The target is a Roadblock/LAMTOR2 domain-containing protein from Harpellales, possibly a single domain of it: MIQFEEEIDRLMSKPGVLGIIILSRMGSVIHTTYSDDETEKKAKTVRRLIAVAEEVSKLEDDTNDTQFIRIKTKTYELLVCPSEEYVLVTYQSQEAKNKN

The starting binder is a nanobody, numbered sequentially along its chain: QVQLQESGGGLVQPGGSLRLSCAASGFTSKYYIVGWFRQAPGKEREFVAASISRGGATNYADSVKGRFTISTDNAKNTVYLQMNSLNSGDTAVYYCAAAPLRGTLSTSPSSYKYWGQGTQVTVSS

Backbone model:
């Protein structure tokens, strides 16, 4: 938990990364690079996304689970990576991927 | 109170280079959006480039891609705009602007809450 800040700084330095949220497996916000009000909006939508993704993943076999979610929009991508202890939520920009 | 201070403007010949600095103070978060805008006389303020204050994400206007590069100095809370291959169309007052981190690196001036005073860049033939 406490060492997240160094890892978050490292992730934020990667090309295209706009922001990061760490959720507990229960859905509470552990860490965020966004403002408080933006975090609340983003986390609410991501919790709903994860819930529906789990429903999809378990449709044929209730021991299955979601390993990774990627949503590409016209302007950004959302990556959701569950782990054993928490969920890494990453927003990255399509427009920021080009090199100068 | 959040404050932004631009520096590094000046007079330069076509093909030359300048590096602008935007020093920030007063932010409570280490992650925020920094944008560079410019305004020539009689024209509207136009987007130049944007980045995260400590991040690798960047967005450049098409007119400056390949010539301008953003970099950061995290220890000084300073964002730089390296401007190479300057031409007369780059003559303008350059502003840095900042906003709390949200979803995108916006190209709209209305998305930015804090503004510097501006620094003049003149490319003289």
């Amino acid at each position: 938990m406490i060492q997240f800040e160094e890892e978050i700084d490292r992730l934020m330095s990667k090309p295209g990364v706009l922001g990061i949220i760490i959720l507990s497996r229960m859905g509470s916000v552990i860490h965020t690079t966004y403002s408080d009000d933006e975090t609340e909006k983003k986390a609410k939508t991501v919790r709903r996304l994860i819930a529906v993704a789990e429903e999809v993943s378990k449709l044929e076999d209730d021991t299955n689970d979601t390993q990774f979610i990627r949503i590409k929009t016209k302007t950004y991508e959302l990556l959701v990576c569950p782990s054993e202890e928490y969920v890494l939520v990453t927003y990255q920009s399509q427009e920021a991927k080009n090199k100068n | 109170q959040v404050q932004l201070q631009e520096s590094g403007g000046g007079l330069v010949q076509p093909g030359g280079s300048l590096r602008l600095s935007c020093a920030a103070s007063g932010f409570t978060s280490k992650y925020y959006i920094v944008g560079w805008f410019r305004q020539a006389p009689g024209k509207e303020r136009e987007f130049v480039a944007a980045s995260i204050s400590r991040g690798g994400a960047t967005n450049y206007a098409d007119s400056v891609k390949g010539r301008f590069t953003i970099s950061t100095d995290n220890a000084k809370n300073t964002v730089y705009l390296q401007m190479n291959s300057l031409n007369s169309g780059d003559t303008a007052v350059y502003y840095c602007a900042a906003a709390p981190l949200r979803g995108t690196l916006s190209t709209s001036p209305s998305s930015y809450k804090y503004w510097g005073q501006g620094t003049q860049v003149t490319v003289s033939s």

The site on the target spans helical residues E5, I8, D9, M12, S13, D37 and E38, strand residues L18 and T32, and the loop stretches K14 to V17 and T33 to S35. Nothing here is measured; every structure and effect is a prediction. Each round edits the reference, the best design so far, and is compared with it.

What do I52V and G56A do in CDR2? I52 rests against target L18, and G56 forms a backbone hydrogen bond with target M12. Predicted binding is essentially unchanged, so the starting design stays the reference. V52 only grazes the target, while A56 keeps the bond and meets target S13, so loss and gain may cancel. Binder R102 also loses its salt bridges to target D37 and E38.

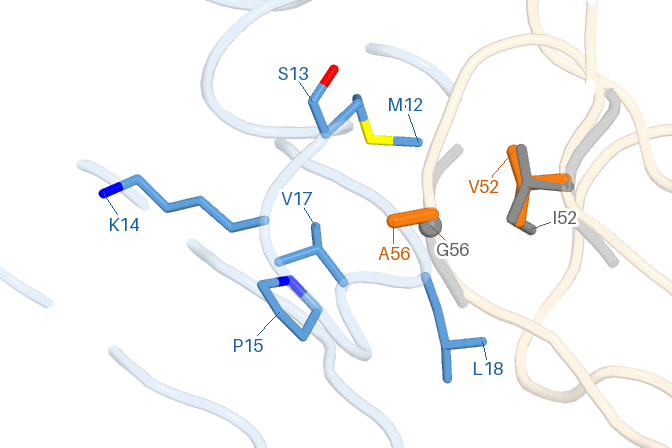
G56A and I52V near target M12, S13 and L18, with old side chains gray, new ones orange and target residues blue. Here and below, any dashes link polar atoms that lie close in one sampled model; some don't hold up in repeat predictions, and the text doesn't count them.

How do K30R and L105R fare? K30, in CDR1, forms a salt bridge with target D9, and L105, in CDR3, lies against target L18. The variant ranks far worse, and its position on the target is uncertain. A charge beside a hydrophobic leucine may be costly, though the edits are not tested separately.

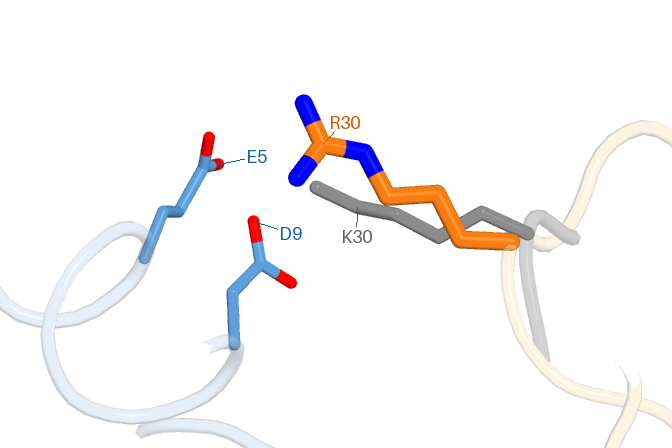
K30R, overlaid on the reference pose, with target E5 and D9.

What about T58L in CDR2 and G103V in CDR3? T58 skims target E95, and G103 skims target L18, Y34, E38 and K42. Predicted affinity is lower, and no reliable binding arrangement emerges. Valine may restrict a loop shape that glycine allows, but such faint contacts explain little.

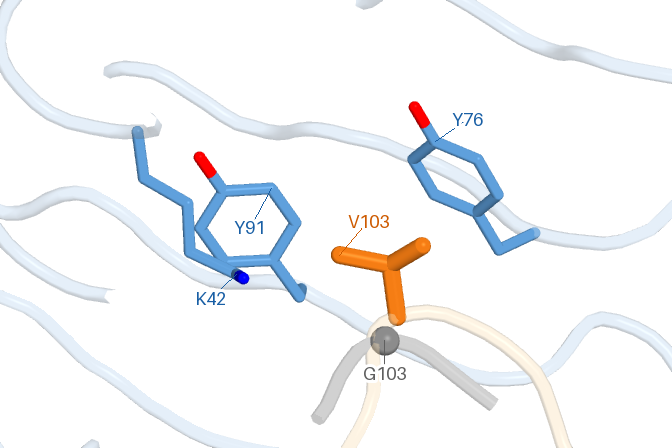
G103V with target K42, Y76 and Y91.

What follows from Y31W and R102E? Y31, in CDR1, hydrogen-bonds to target D9 and packs against M12 and T33. R102, in CDR3, pairs with the target's acidic D37 and E38. The design ranks about level, and neither edit is kept. W31 covers D9, M12 and T33 without the hydrogen bond, and E102 makes only glancing contact. The salt bridges of R102 again appear dispensable.

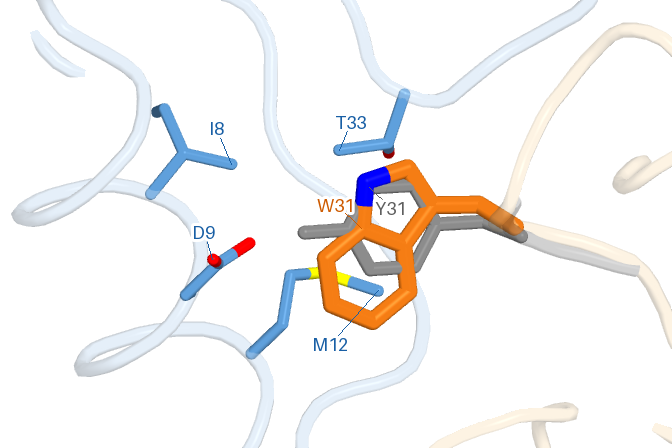
Y31W with target I8, D9, M12 and T33.

How does Y31H combine with G55V? Y31 sits against target D9, M12 and T33, while G55, in CDR2, brushes target M12 and S13. This is a far poorer predicted binder, with no dependable pose. Histidine may cover too little of the patch, or valine may strain the loop.

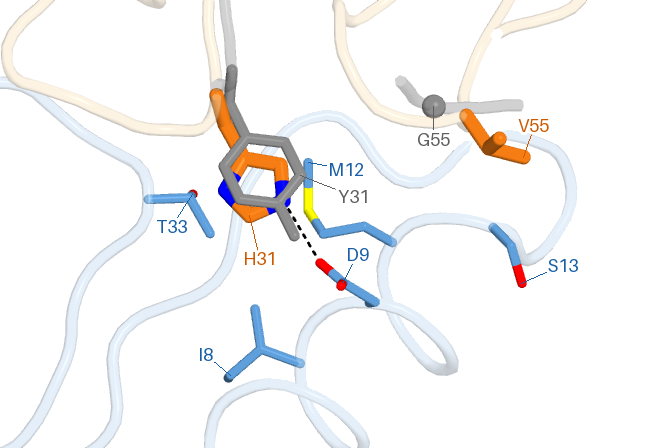
Y31H and G55V near target D9, M12, S13 and T33.

What happens with K30R and G56S? K30 pairs with target D9, and G56 bonds to target M12 through its backbone alone. Predicted binding is improved, and this becomes the reference. R30 bridges both E5 and D9 on the target helix, as suits arginine's broad charged tip. S56 keeps the M12 bond, packs against target S13 and adds hydrogen bonds to the backbone of S13 and K14. Binder I52 now meets M12 too. Either edit could supply the gain, and the earlier drop with K30R now points toward L105R.

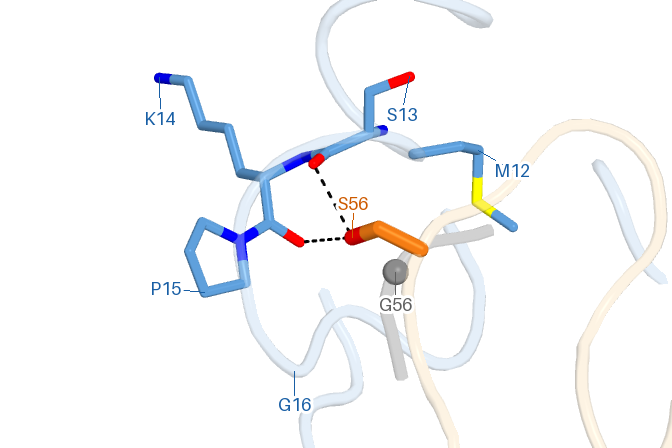
G56S with target M12 through G16.

Where do Y31N and L101Q lead? Y31 now lies against target I8 as well as M12 and T33, and still bonds to D9. L101, in CDR3, rests on target T33 and Y34. Predicted affinity is much lower, and the binder cannot be placed with confidence. Losing the aromatic ring over I8 and M12 is a plausible cause, although glutamine may also fit poorly.

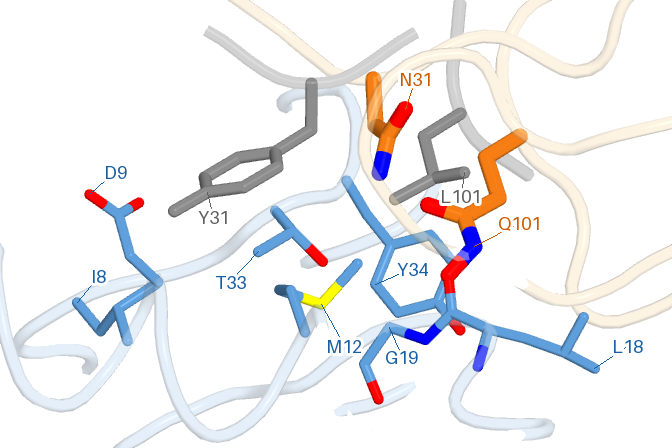
L101Q and Y31N near target I8, M12, T33 and Y34.

What is the effect of R30K with Y31W? R30 bridges target E5 and D9, and Y31 combines packing with a hydrogen bond to D9. The pair ranks worse. K30 reaches only D9, and W31 packs without the bond. Since tryptophan was tolerated before, the lost E5 bridge is the likelier cause.

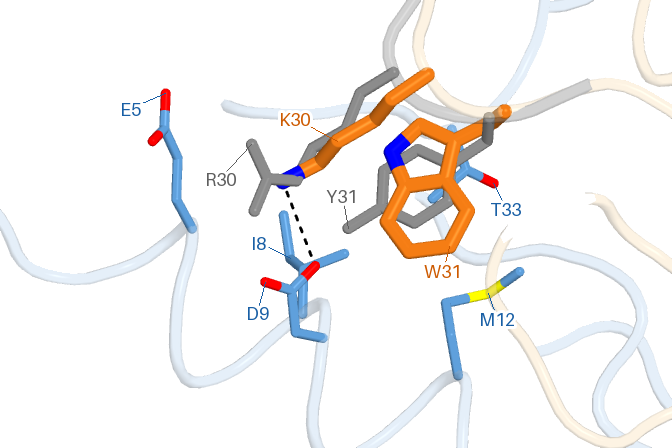
Y31W and R30K near target E5, I8, D9 and M12.

How do R30E and L101H compare? R30 faces two acidic target residues, E5 and D9, while L101 touches target T33 and Y34. Predicted binding is sharply reduced, leaving no trustworthy pose. Glutamate would be expected to repel both acids, and histidine's share is unknown.

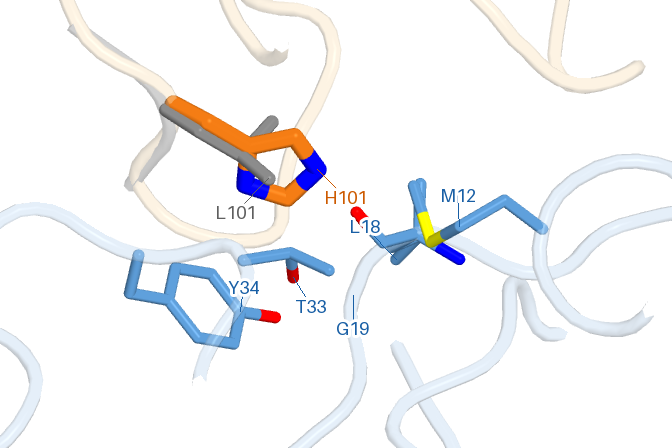
L101H, overlaid on the reference pose, near target L18, T33 and Y34.

What comes of R102W and G103D in CDR3? In this reference, both old residues only graze the target around Y34 and E38. The result is a poorer predicted binder. W102 finds almost nothing to pack against. D103 gains a salt bridge to target K42 but sits near target E38, so repulsion or lost loop flexibility may outweigh the new pairing.

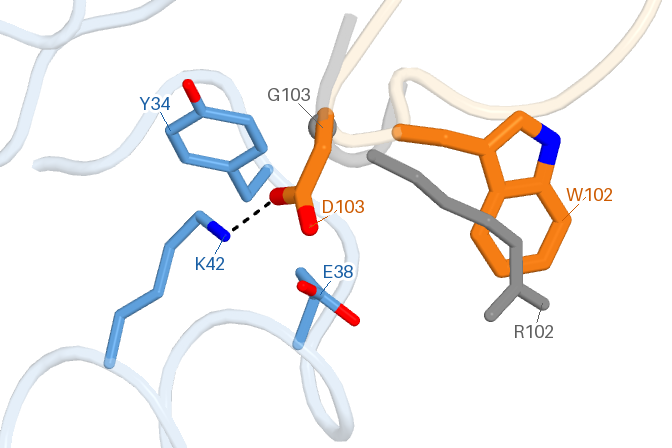
G103D and R102W with target Y34, E38 and K42.

What do R30K and S56T bring? R30 holds target E5 and D9, and S56 bonds to the target backbone from M12 to K14. The design ranks far worse, and its pose is unresolved. The drop exceeds that of the previous R30K pairing, suggesting that threonine's extra methyl crowds a spot that accepts glycine, alanine and serine.

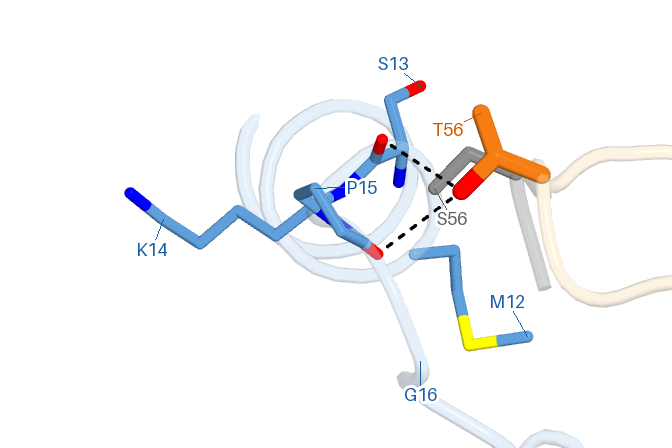
S56T with target M12 through G16.

How does the binder respond to A57L and T104W? A57, in CDR2, sits on target G16, and T104, in CDR3, brushes target L18. Predicted affinity is lower. L57 reaches both G16 and L18, W104 remains peripheral, and binder R102 regains a bridge to target D37. These contacts do not explain the decline.

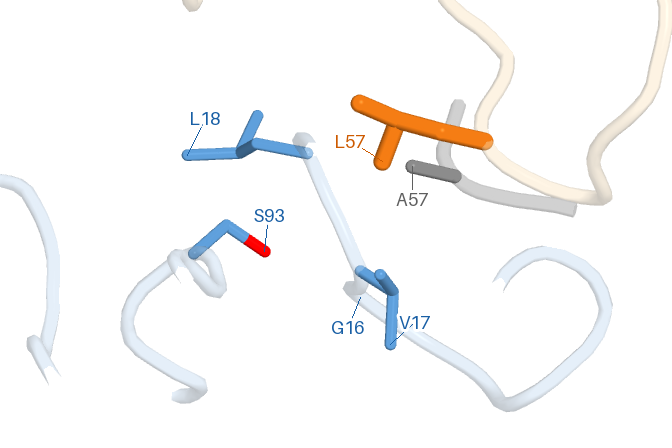
A57L with target G16, V17, L18 and S93.

And I52V with L101F? I52 packs against target M12 and L18, and L101 against target T33 and Y34. Predicted binding is greatly reduced, with no convincing placement. I52V was tolerated in the starting design, so suspicion falls on phenylalanine, whose ring may not fit here.

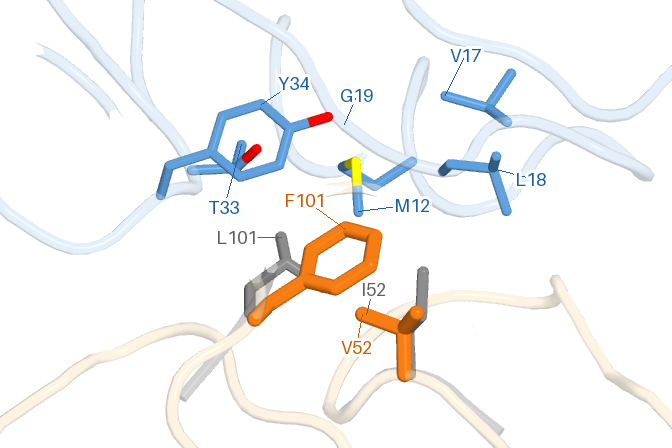
L101F and I52V near target M12, L18, T33 and Y34.

What happens with A57Y and L101N? A57 touches target G16, and L101 lies on target T33 and Y34 without hydrogen bonding. This is a far better predicted binder and becomes the reference. Y57 packs against target L18. N101 keeps the Y34 contact and hydrogen-bonds to the T33 backbone, while its own backbone bonds to both the backbone and side chain of target S35. A short amide seems well matched to this loop, though the credit cannot be divided between the edits.

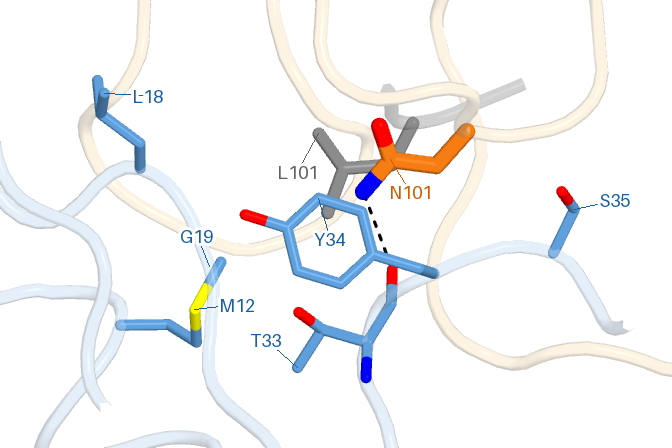
L101N near target T33, Y34 and S35.

How do R54K and Y57I fare in CDR2? In the new reference, R54 forms a salt bridge with target D9, and Y57 leans on target L18. The variant ranks worse. K54 loses the bridge, while I57 touches target G16, V17 and L18. The extra packing apparently fails to make up for the missing bridge, the missing ring, or both.

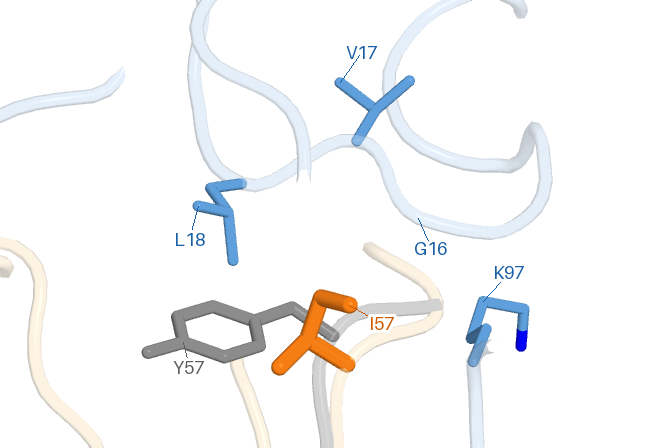
Y57I with target G16, V17, L18 and K97.

What about Y31V and N101D? Y31 covers target I8, M12 and T33 and bonds to D9, while N101 is hydrogen-bonded to target T33 and S35. Predicted affinity is far lower, and the pose is uncertain. Valine lacks both ring and hydroxyl, and aspartate cannot donate a side-chain hydrogen bond to a backbone carbonyl. Either could matter.

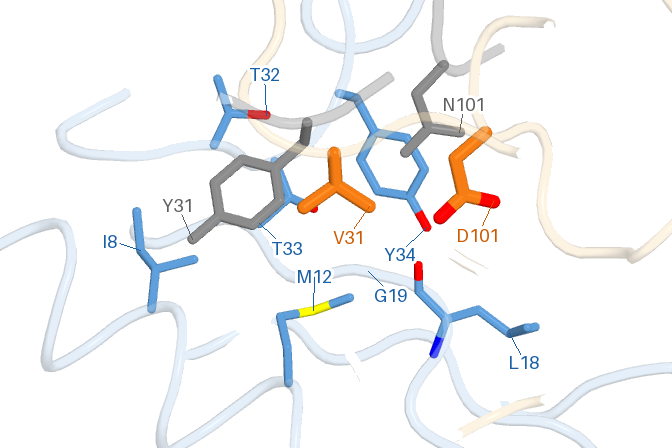
Y31V and N101D near target I8, M12, T33 and Y34.

What follows from R30K and N101T? R30 pairs with target E5 and D9, and N101 engages target T33 through S35. The design ranks far worse and has no reliable pose. Lysine probably gives up E5 again, and branched threonine may not reproduce asparagine's bonding geometry.

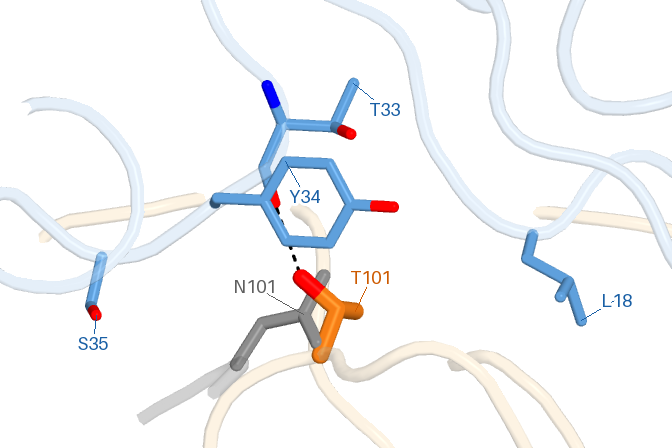
N101T with target L18, T33, Y34 and S35.

The best design overall carries K30R, G56S, A57Y and L101N. It ranks far better than the start, and its predicted interface is moderately confident: QVQLQESGGGLVQPGGSLRLSCAASGFTSRYYIVGWFRQAPGKEREFVAASISRGSYTNYADSVKGRFTISTDNAKNTVYLQMNSLNSGDTAVYYCAAAPNRGTLSTSPSSYKYWGQGTQVTVSS

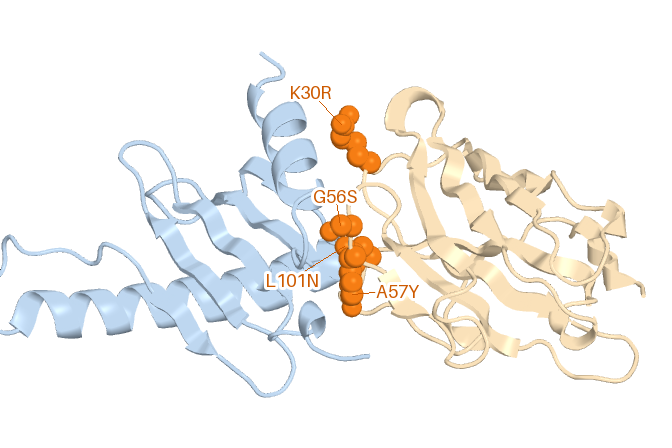
The final complex, with the target pale blue, the binder pale orange and side chains that differ from the start as orange spheres.

Against the target's acidic E5 and D9, the predictions favor arginine at binder position 30, with R54 also pairing with D9. They favor a large aromatic at 31 over target I8 and M12, with I52 packing against M12 as well. Binder position 56 suits a small serine that bonds to the target backbone, 57 a tyrosine against target L18, and 101 an asparagine bonded along the target's T33 to S35 loop. The salt bridges from 102 seem optional.

The predictions argue against lysine or an acid at 30, smaller residues at 31, threonine at 56, arginine at 105, and replacing the glycines at 55 and 103. At 101, variants with glutamine, histidine, phenylalanine, aspartate or threonine all rank far worse, so shape seems to matter as well as polarity. Because every edit is tested in a pair, each of these preferences remains an inference.